# Nanobody mutations against a lasso peptide biosynthesis B2 protein

The target is the lasso peptide biosynthesis B2 protein from Rhodococcus.

Target sequence: MTTALGLERSEIAVGFPRMVTVRVAVAVARFLAACKPVQIERTLGILARGAKPASAQHATRIRKEVVAVSSRCAGQYCLQRAIAVVLLSRIEGVWPDWCAGARIDPFMAHSWIEVDGAPVGEVFTNGFYAKMITVTARKEQG

Starting nanobody, numbered sequentially along the chain: DVQLVESGGGLVQPGGSLRLSCAASESISSFWFVAWYRQGPGEQRELVAVILFRGTTRYADSVKGRFTISRDNAKNMVYLLMSNLRPEDTAVYYCNRGGGGPWGQGTQVTVSS

A model of the two together, with the target as the first chain:
Amino acid sequence: MTTALGLERSEIAVGFPRMVTVRVAVAVARFLAACKPVQIERTLGILARGAKPASAQHATRIRKEVVAVSSRCAGQYCLQRAIAVVLLSRIEGVWPDWCAGARIDPFMAHSWIEVDGAPVGEVFTNGFYAKMITVTARKEQG
Amino acid sequence: DVQLVESGGGLVQPGGSLRLSCAASESISSFWFVAWYRQGPGEQRELVAVILFRGTTRYADSVKGRFTISRDNAKNMVYLLMSNLRPEDTAVYYCNRGGGGPWGQGTQVTVSS
């Protein structure tokens, strides 16, 4: 589906039991995306605790599932999409970095996920956005 | 419906300082970020500084080391402390939140000997 809205397409097949799980995560992400930024950051920070770093392959699969299930997440709702991806990742015990950032010229803001410092499923490369928020599963060494 | 109102501009000599204020009509913790912009005569509006809801800041190269953006959540205020001002800093300064919403009237800063 190619429209003026620039919808991403995904050809991944999502079976019925998995589709329910993905749709629930997308719905929860919609409500979280409407919360205040501090509430989102705090909630995701709590959820990231105890998770292991995600692999790029796993994060890519999860993102494709979210885009396949939700037309909102295939389009302009980058915040909901990124949140849905990390929620699903956490259910599977892993966490990619959840990011938000901006570029100065022209001023643009975006939310996405990263593995090993590389954006997953995005058309931009490292450095396009100045990263201003990262929620990572990295543990403090004691 | 969200209003951001700029104030604190004025005439200052080169090397001088000013503190601009941005008053918000609702809690600034509700914004992902607040940014200061400026527009000189015949120029395009450019980003000057940005502060995230958790306090992380970024600056345009032209003002780095001279300007400081800060906030006071209790007063719903965002500030731009401008030090060591130069004639090229002359502009109308605006604050705006993420998403590029409606611009206020701005506050004029004029740096002249």
């Amino acid at each position: 589906m190619t429209t003026a809205l620039g919808l991403e397409r995904s050809e991944i097949a999502v079976g019925f039991p998995r589709m329910v799980t993905v749709r629930v995560a997308v719905a929860v992400a919609r409500f979280l995306a409407a919360c205040k930024p501090v509430q989102i950051e705090r909630t995701l920070g709590i959820l990231a605790r105890g998770a292991k770093p995600a692999s790029a392959q796993h994060a890519t699969r999860i993102r494709k599932e979210v885009v396949a299930v939700s037309s909102r997440c295939a389009g302009q709702y980058c915040l909901q999409r990124a949140i849905a991806v990390v929620l699903l990742s956490r259910i599977e015990g892993v966490w990619p970095d959840w990011c938000a950032g901006a570029r100065i010229d022209p001023f643009m803001a975006h939310s996405w996920i990263e593995v090993d410092g590389a954006p997953v499923g995005e058309v931009f490369t490292n450095g396009f956005y100045a990263k201003m928020i990262t929620v990572t599963a990295r543990k403090e060494q004691g | 419906d969200v209003q951001l109102v700029e104030s604190g501009g004025g005439l200052v000599q080169p090397g001088g300082s000013l503190r601009l204020s941005c008053a918000a009509s609702e809690s600034i913790s509700s914004f992902w970020f607040v940014a200061w912009y400026r527009q000189g005569p015949g120029e395009q509006r450019e980003l000057v500084a940005v502060i995230l809801f958790r306090g992380t800041t970024r600056y345009a190269d032209s003002v780095k080391g001279r300007f400081t953006i800060s906030r006071d959540n209790a007063k719903n205020m965002v500030y731009l402390l401008m030090s060591n001002l130069r004639p090229e800093d002359t502009a109308v300064y605006y604050c705006n939140r993420g998403g590029g919403g409606p611009w206020g009237q701005g506050t004029q800063v004029t740096v002249s000997s």

All structures and outcomes here are computed predictions, untested by experiment.

## R58I and G98P

What happens when the nanobody takes R58I in CDR2 and G98P in CDR3?

Result: A large predicted gain makes this the working design. R58 only grazes target A130, whereas I58 packs against target A102, R103 and I104. P98 meets target F107, where glycine has no steady contact. Both add nonpolar contact, and proline may also stiffen the loop, but their shares cannot be separated.

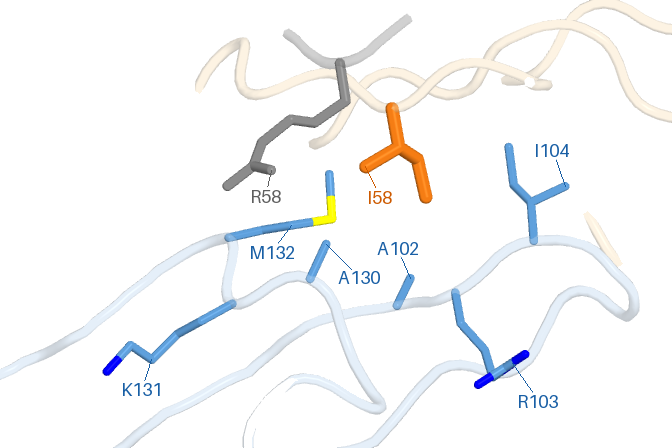
R58I near target A102, R103 and I104, with the old side chain gray, the new one orange and target residues blue. The close-ups each come from a single predicted structure, whose polar contacts are dashed; the text follows the consensus of the predictions, so the two can differ.

## F53Q and Y59A

How does the working design respond to F53Q and Y59A in CDR2?

Result: The modelled interaction gets weaker, so neither is kept. F53 lies against target P37, V38, E41 and I133, while glutamine keeps only P37 and I133. Position 59 skims target I104 either way, making the lost ring at 53 the likelier cause.

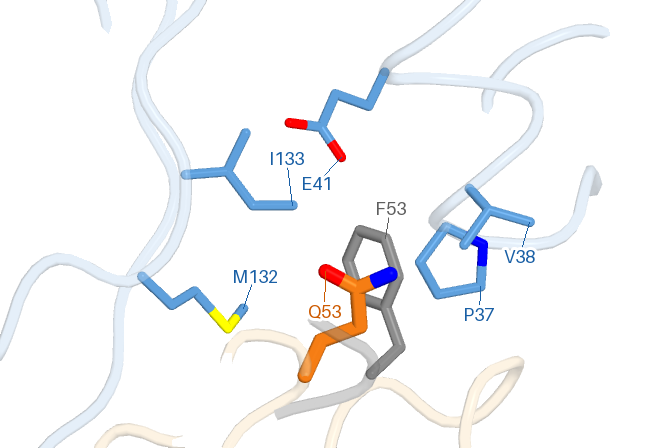
F53Q beside target P37, V38, E41 and I133.

## F53L and T57L

What do leucines at CDR2 positions 53 and 57 do?

Result: The pair is predicted to be very damaging and is dropped. L53 misses target V38 and E41, and L57 loses threonine's faint contact with target M132. Binder F33 also leaves target A102, A109 and M132, suggesting a wider disturbance.

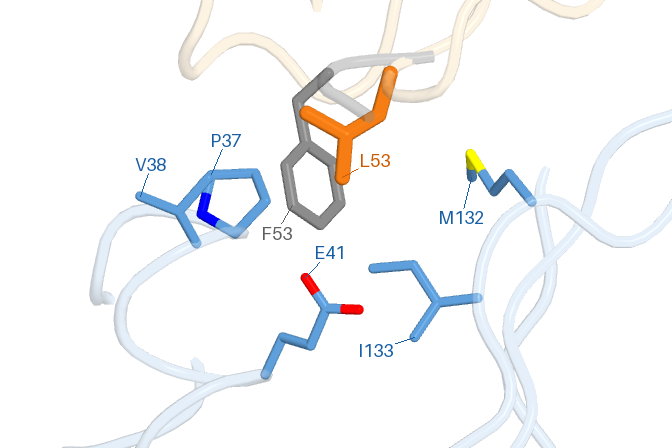
F53L beside target P37, V38, E41 and I133.

## F53V and P98L

How do F53V in CDR2 and P98L in CDR3 fare?

Result: They are expected to hurt, and the working design stands. Valine picks up target M132 but gives up V38 and E41. L98 lacks proline's hold on target F107, and binder F33 again loses packing. Either mutation could be responsible.

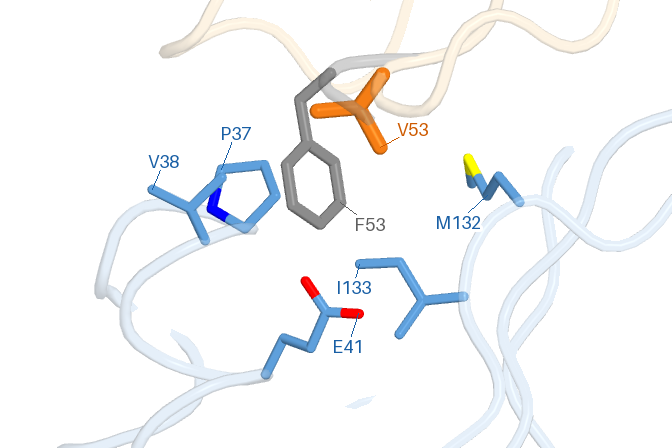
F53V near target P37, V38, E41 and M132.

## W32L and T56W

What follows from W32L in CDR1 with T56W in CDR2?

Result: The calculation strongly disfavors this design, which is discarded. In the working design, W32 rests on target P37, L79 and W98, and T56 hydrogen-bonds to the target M132 backbone. The variant cannot be placed reliably, so its contacts are unknown. Leucine may underfill the first site, or tryptophan may crowd the second.

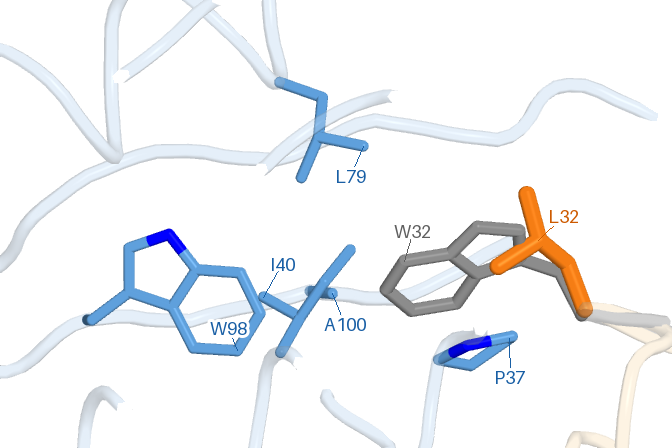
W32L, laid onto the earlier design's pose, near target P37, L79 and W98.

## S29T and L52F

Do S29T in CDR1 and L52F in CDR2 change anything?

Result: They are predicted to be tolerated, with no gain, and are not adopted. Threonine, like serine, brushes target P37 and V38. F52 packs on target M132 and I133 as leucine does, so the ring finds no new partner. Binder T56 loses its hydrogen bond.

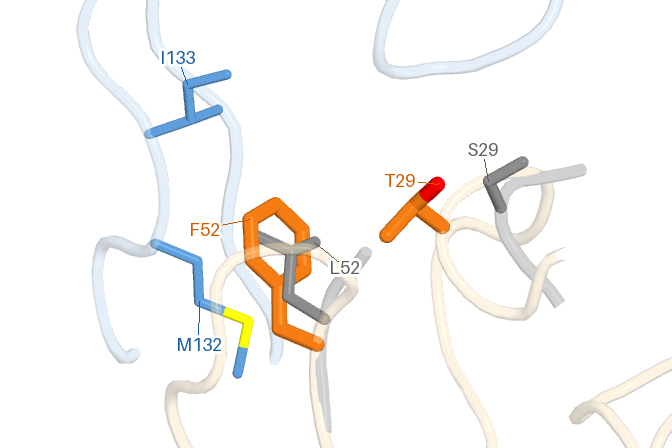
L52F and S29T, with target M132 and I133.

## S29N and T57N

What about asparagines at 29 in CDR1 and 57 in CDR2?

Result: The prediction hardly moves, and the working design stays. N29 retains a light touch on target P37, while N57 loses the slight contact with target M132. Both positions seem too peripheral for these polar swaps to matter.

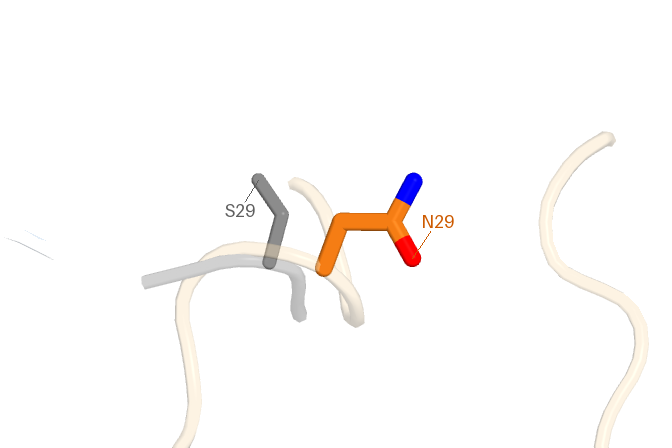
S29N, with no target residue close enough to be drawn.

## R54N and T56S

What is the effect of R54N and T56S in CDR2?

Result: The calculation favors them, and both enter the working design. R54's salt bridge with target E41 gives way to a hydrogen bond from N54 to the target M132 backbone. S56 preserves threonine's packing and hydrogen bond at M132. Short polar side chains may suit this strand's backbone, though neither mutation is tested alone.

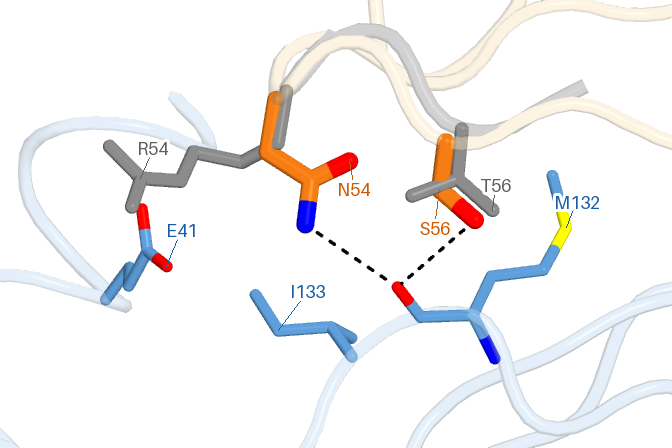
R54N and T56S near target E41, M132 and I133.

## L52A and T57A

How does CDR2 take to L52A and T57A?

Result: The modelled interaction gets stronger, and this becomes the working design. A52 only grazes target M132 and I133, which leucine packs against, and position 57 stays in faint contact with M132. Binder W32 trades target I40 for W98. These contacts do not readily explain the gain.

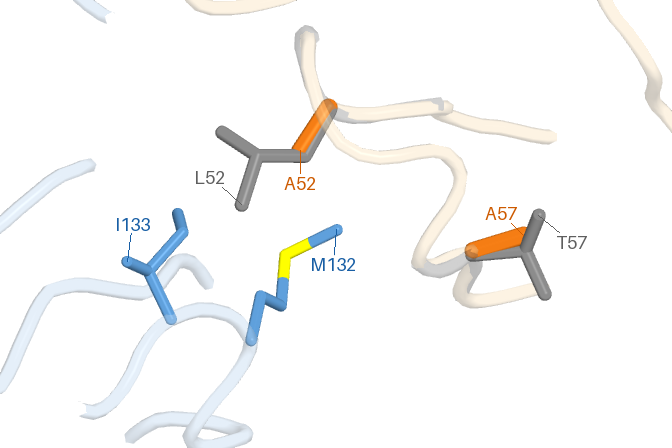
L52A and T57A beside target M132 and I133.

## S30K and P98A

What comes of S30K in CDR1 with P98A in CDR3?

Result: There is no clear predicted change, so neither is carried forward. K30 packs on target K36 as serine does, despite the like charges. A98 still meets target F107, suggesting that a compact nonpolar residue can stand in for proline.

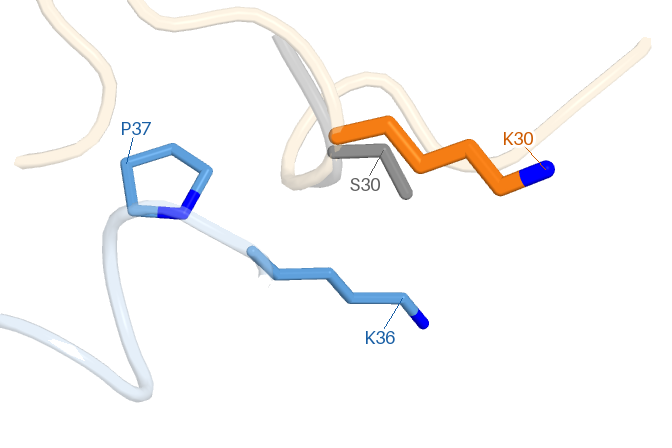
S30K beside target K36 and P37.

## S29T and S30E

How do S29T and S30E in CDR1 compare with the serines?

Result: The calculation is indifferent, and the serines remain. T29 adds a glancing contact with target V38, and E30 forms a salt bridge with target K36. Water competes for exposed charges, which may be why the bridge brings no evident benefit.

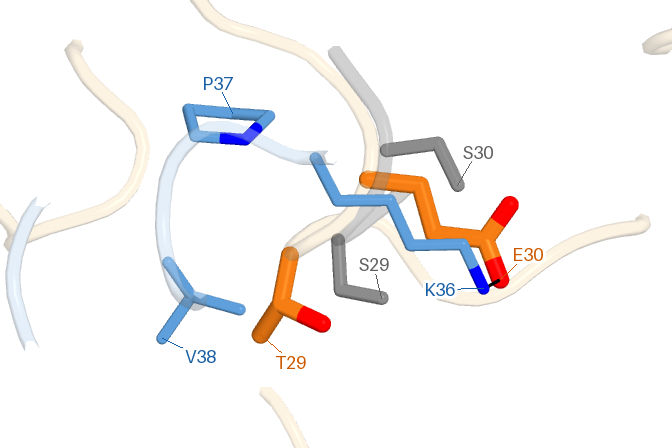
S30E and S29T near target K36, P37 and V38.

## V50F and N54Y

What do the aromatic mutations V50F and N54Y do at CDR2?

Result: They bring a large predicted loss and are rejected. V50 packs on target I104 and F107, and phenylalanine also reaches A102, R103 and M132. However, binder I58 loses target R103, hinting at crowding. Y54 rests on target E41 and forfeits the hydrogen bond to M132. Either change could outweigh the added contact.

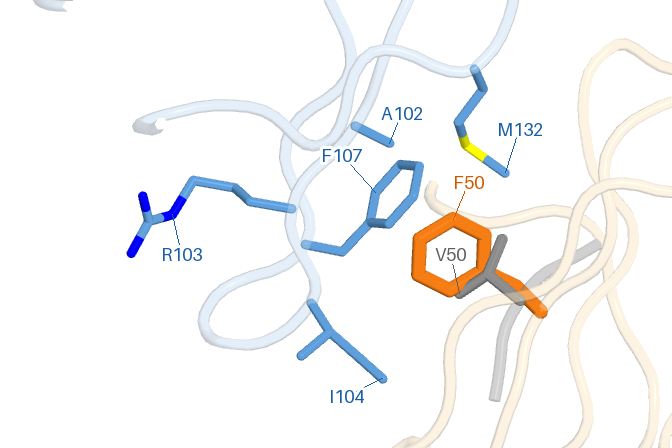
V50F among target A102, R103, I104, F107 and M132.

## S29L and S30K

Does pairing S29L with S30K in CDR1 make a difference?

Result: The pair is predicted to be neutral and is left out. Serine 29 grazes target P37, and leucine also skims K36 and V38 without packing firmly. Position 30 contacts target K36 either way.

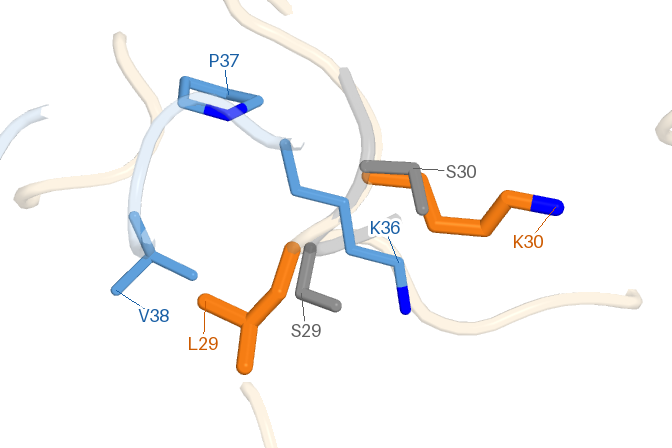
S30K and S29L near target K36, P37 and V38.

## A52G and S56Y

What happens with A52G and S56Y in CDR2?

Result: These are expected to hurt, so the working design is retained. Glycine loses the light contact with target I133, while Y56 extends from target M132 to A130. Binder W32 loses target W98, and binder I58 loses target R103. Tyrosine's bulk or glycine's flexibility may unsettle the fit.

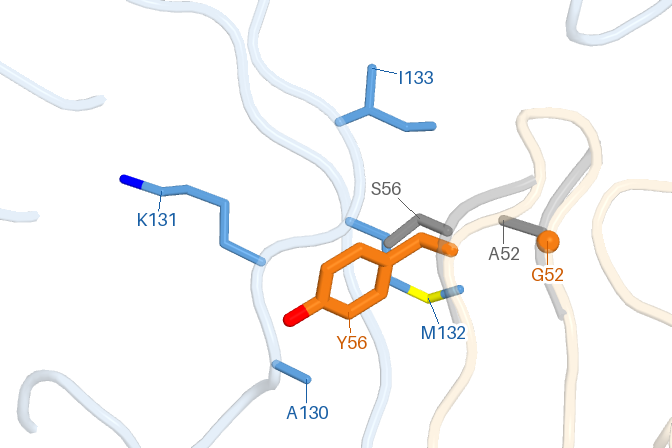
S56Y and A52G near target A130, M132 and I133.

## S29I and F53A

How does S29I in CDR1 fare alongside F53A in CDR2?

Result: A predicted loss keeps both out. I29 packs on target V38, where serine only brushes P37. A53 merely skims target P37 and V38 and loses E41 and I133. Since other swaps at 29 appear harmless, the missing ring is the probable cause.

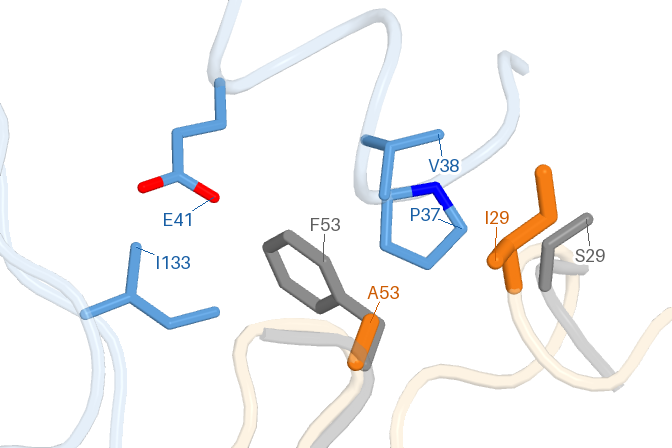
F53A and S29I near target P37, V38, E41 and I133.

## The final design

Which design comes out best?

It carries L52A, R54N, T56S, T57A, R58I and G98P. The calculation strongly favors it over the start and models its interface with confidence.

Final sequence: DVQLVESGGGLVQPGGSLRLSCAASESISSFWFVAWYRQGPGEQRELVAVIAFNGSAIYADSVKGRFTISRDNAKNMVYLLMSNLRPEDTAVYYCNRPGGGPWGQGTQVTVSS

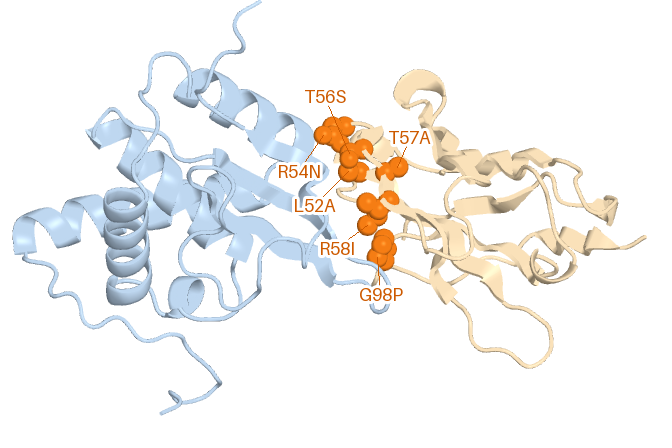
The final complex, with the target pale blue, the binder pale orange and side chains that differ from the start as orange spheres.

## What does this target want from a binder?

The predictions favor a largely nonpolar interface. Binder W32 covers target P37, L79 and W98, while binder F53 spans target P37, V38, E41 and I133. Every design replacing either aromatic fares worse, though always with a second mutation present. Around target A102, I104 and F107, the favored arrangement combines binder F33, L47, V50 and I58 with proline or alanine at 98.

Beside target M132, the predictions favor small binder residues: alanine at 52 and 57, serine at 56, and asparagine at 54 bonding to the target backbone. They argue against aromatics at 50, 54 and 56, again judging from paired mutations. Binder positions 29 and 30 accept varied side chains, and salt bridges to target K36 or E41 appear dispensable.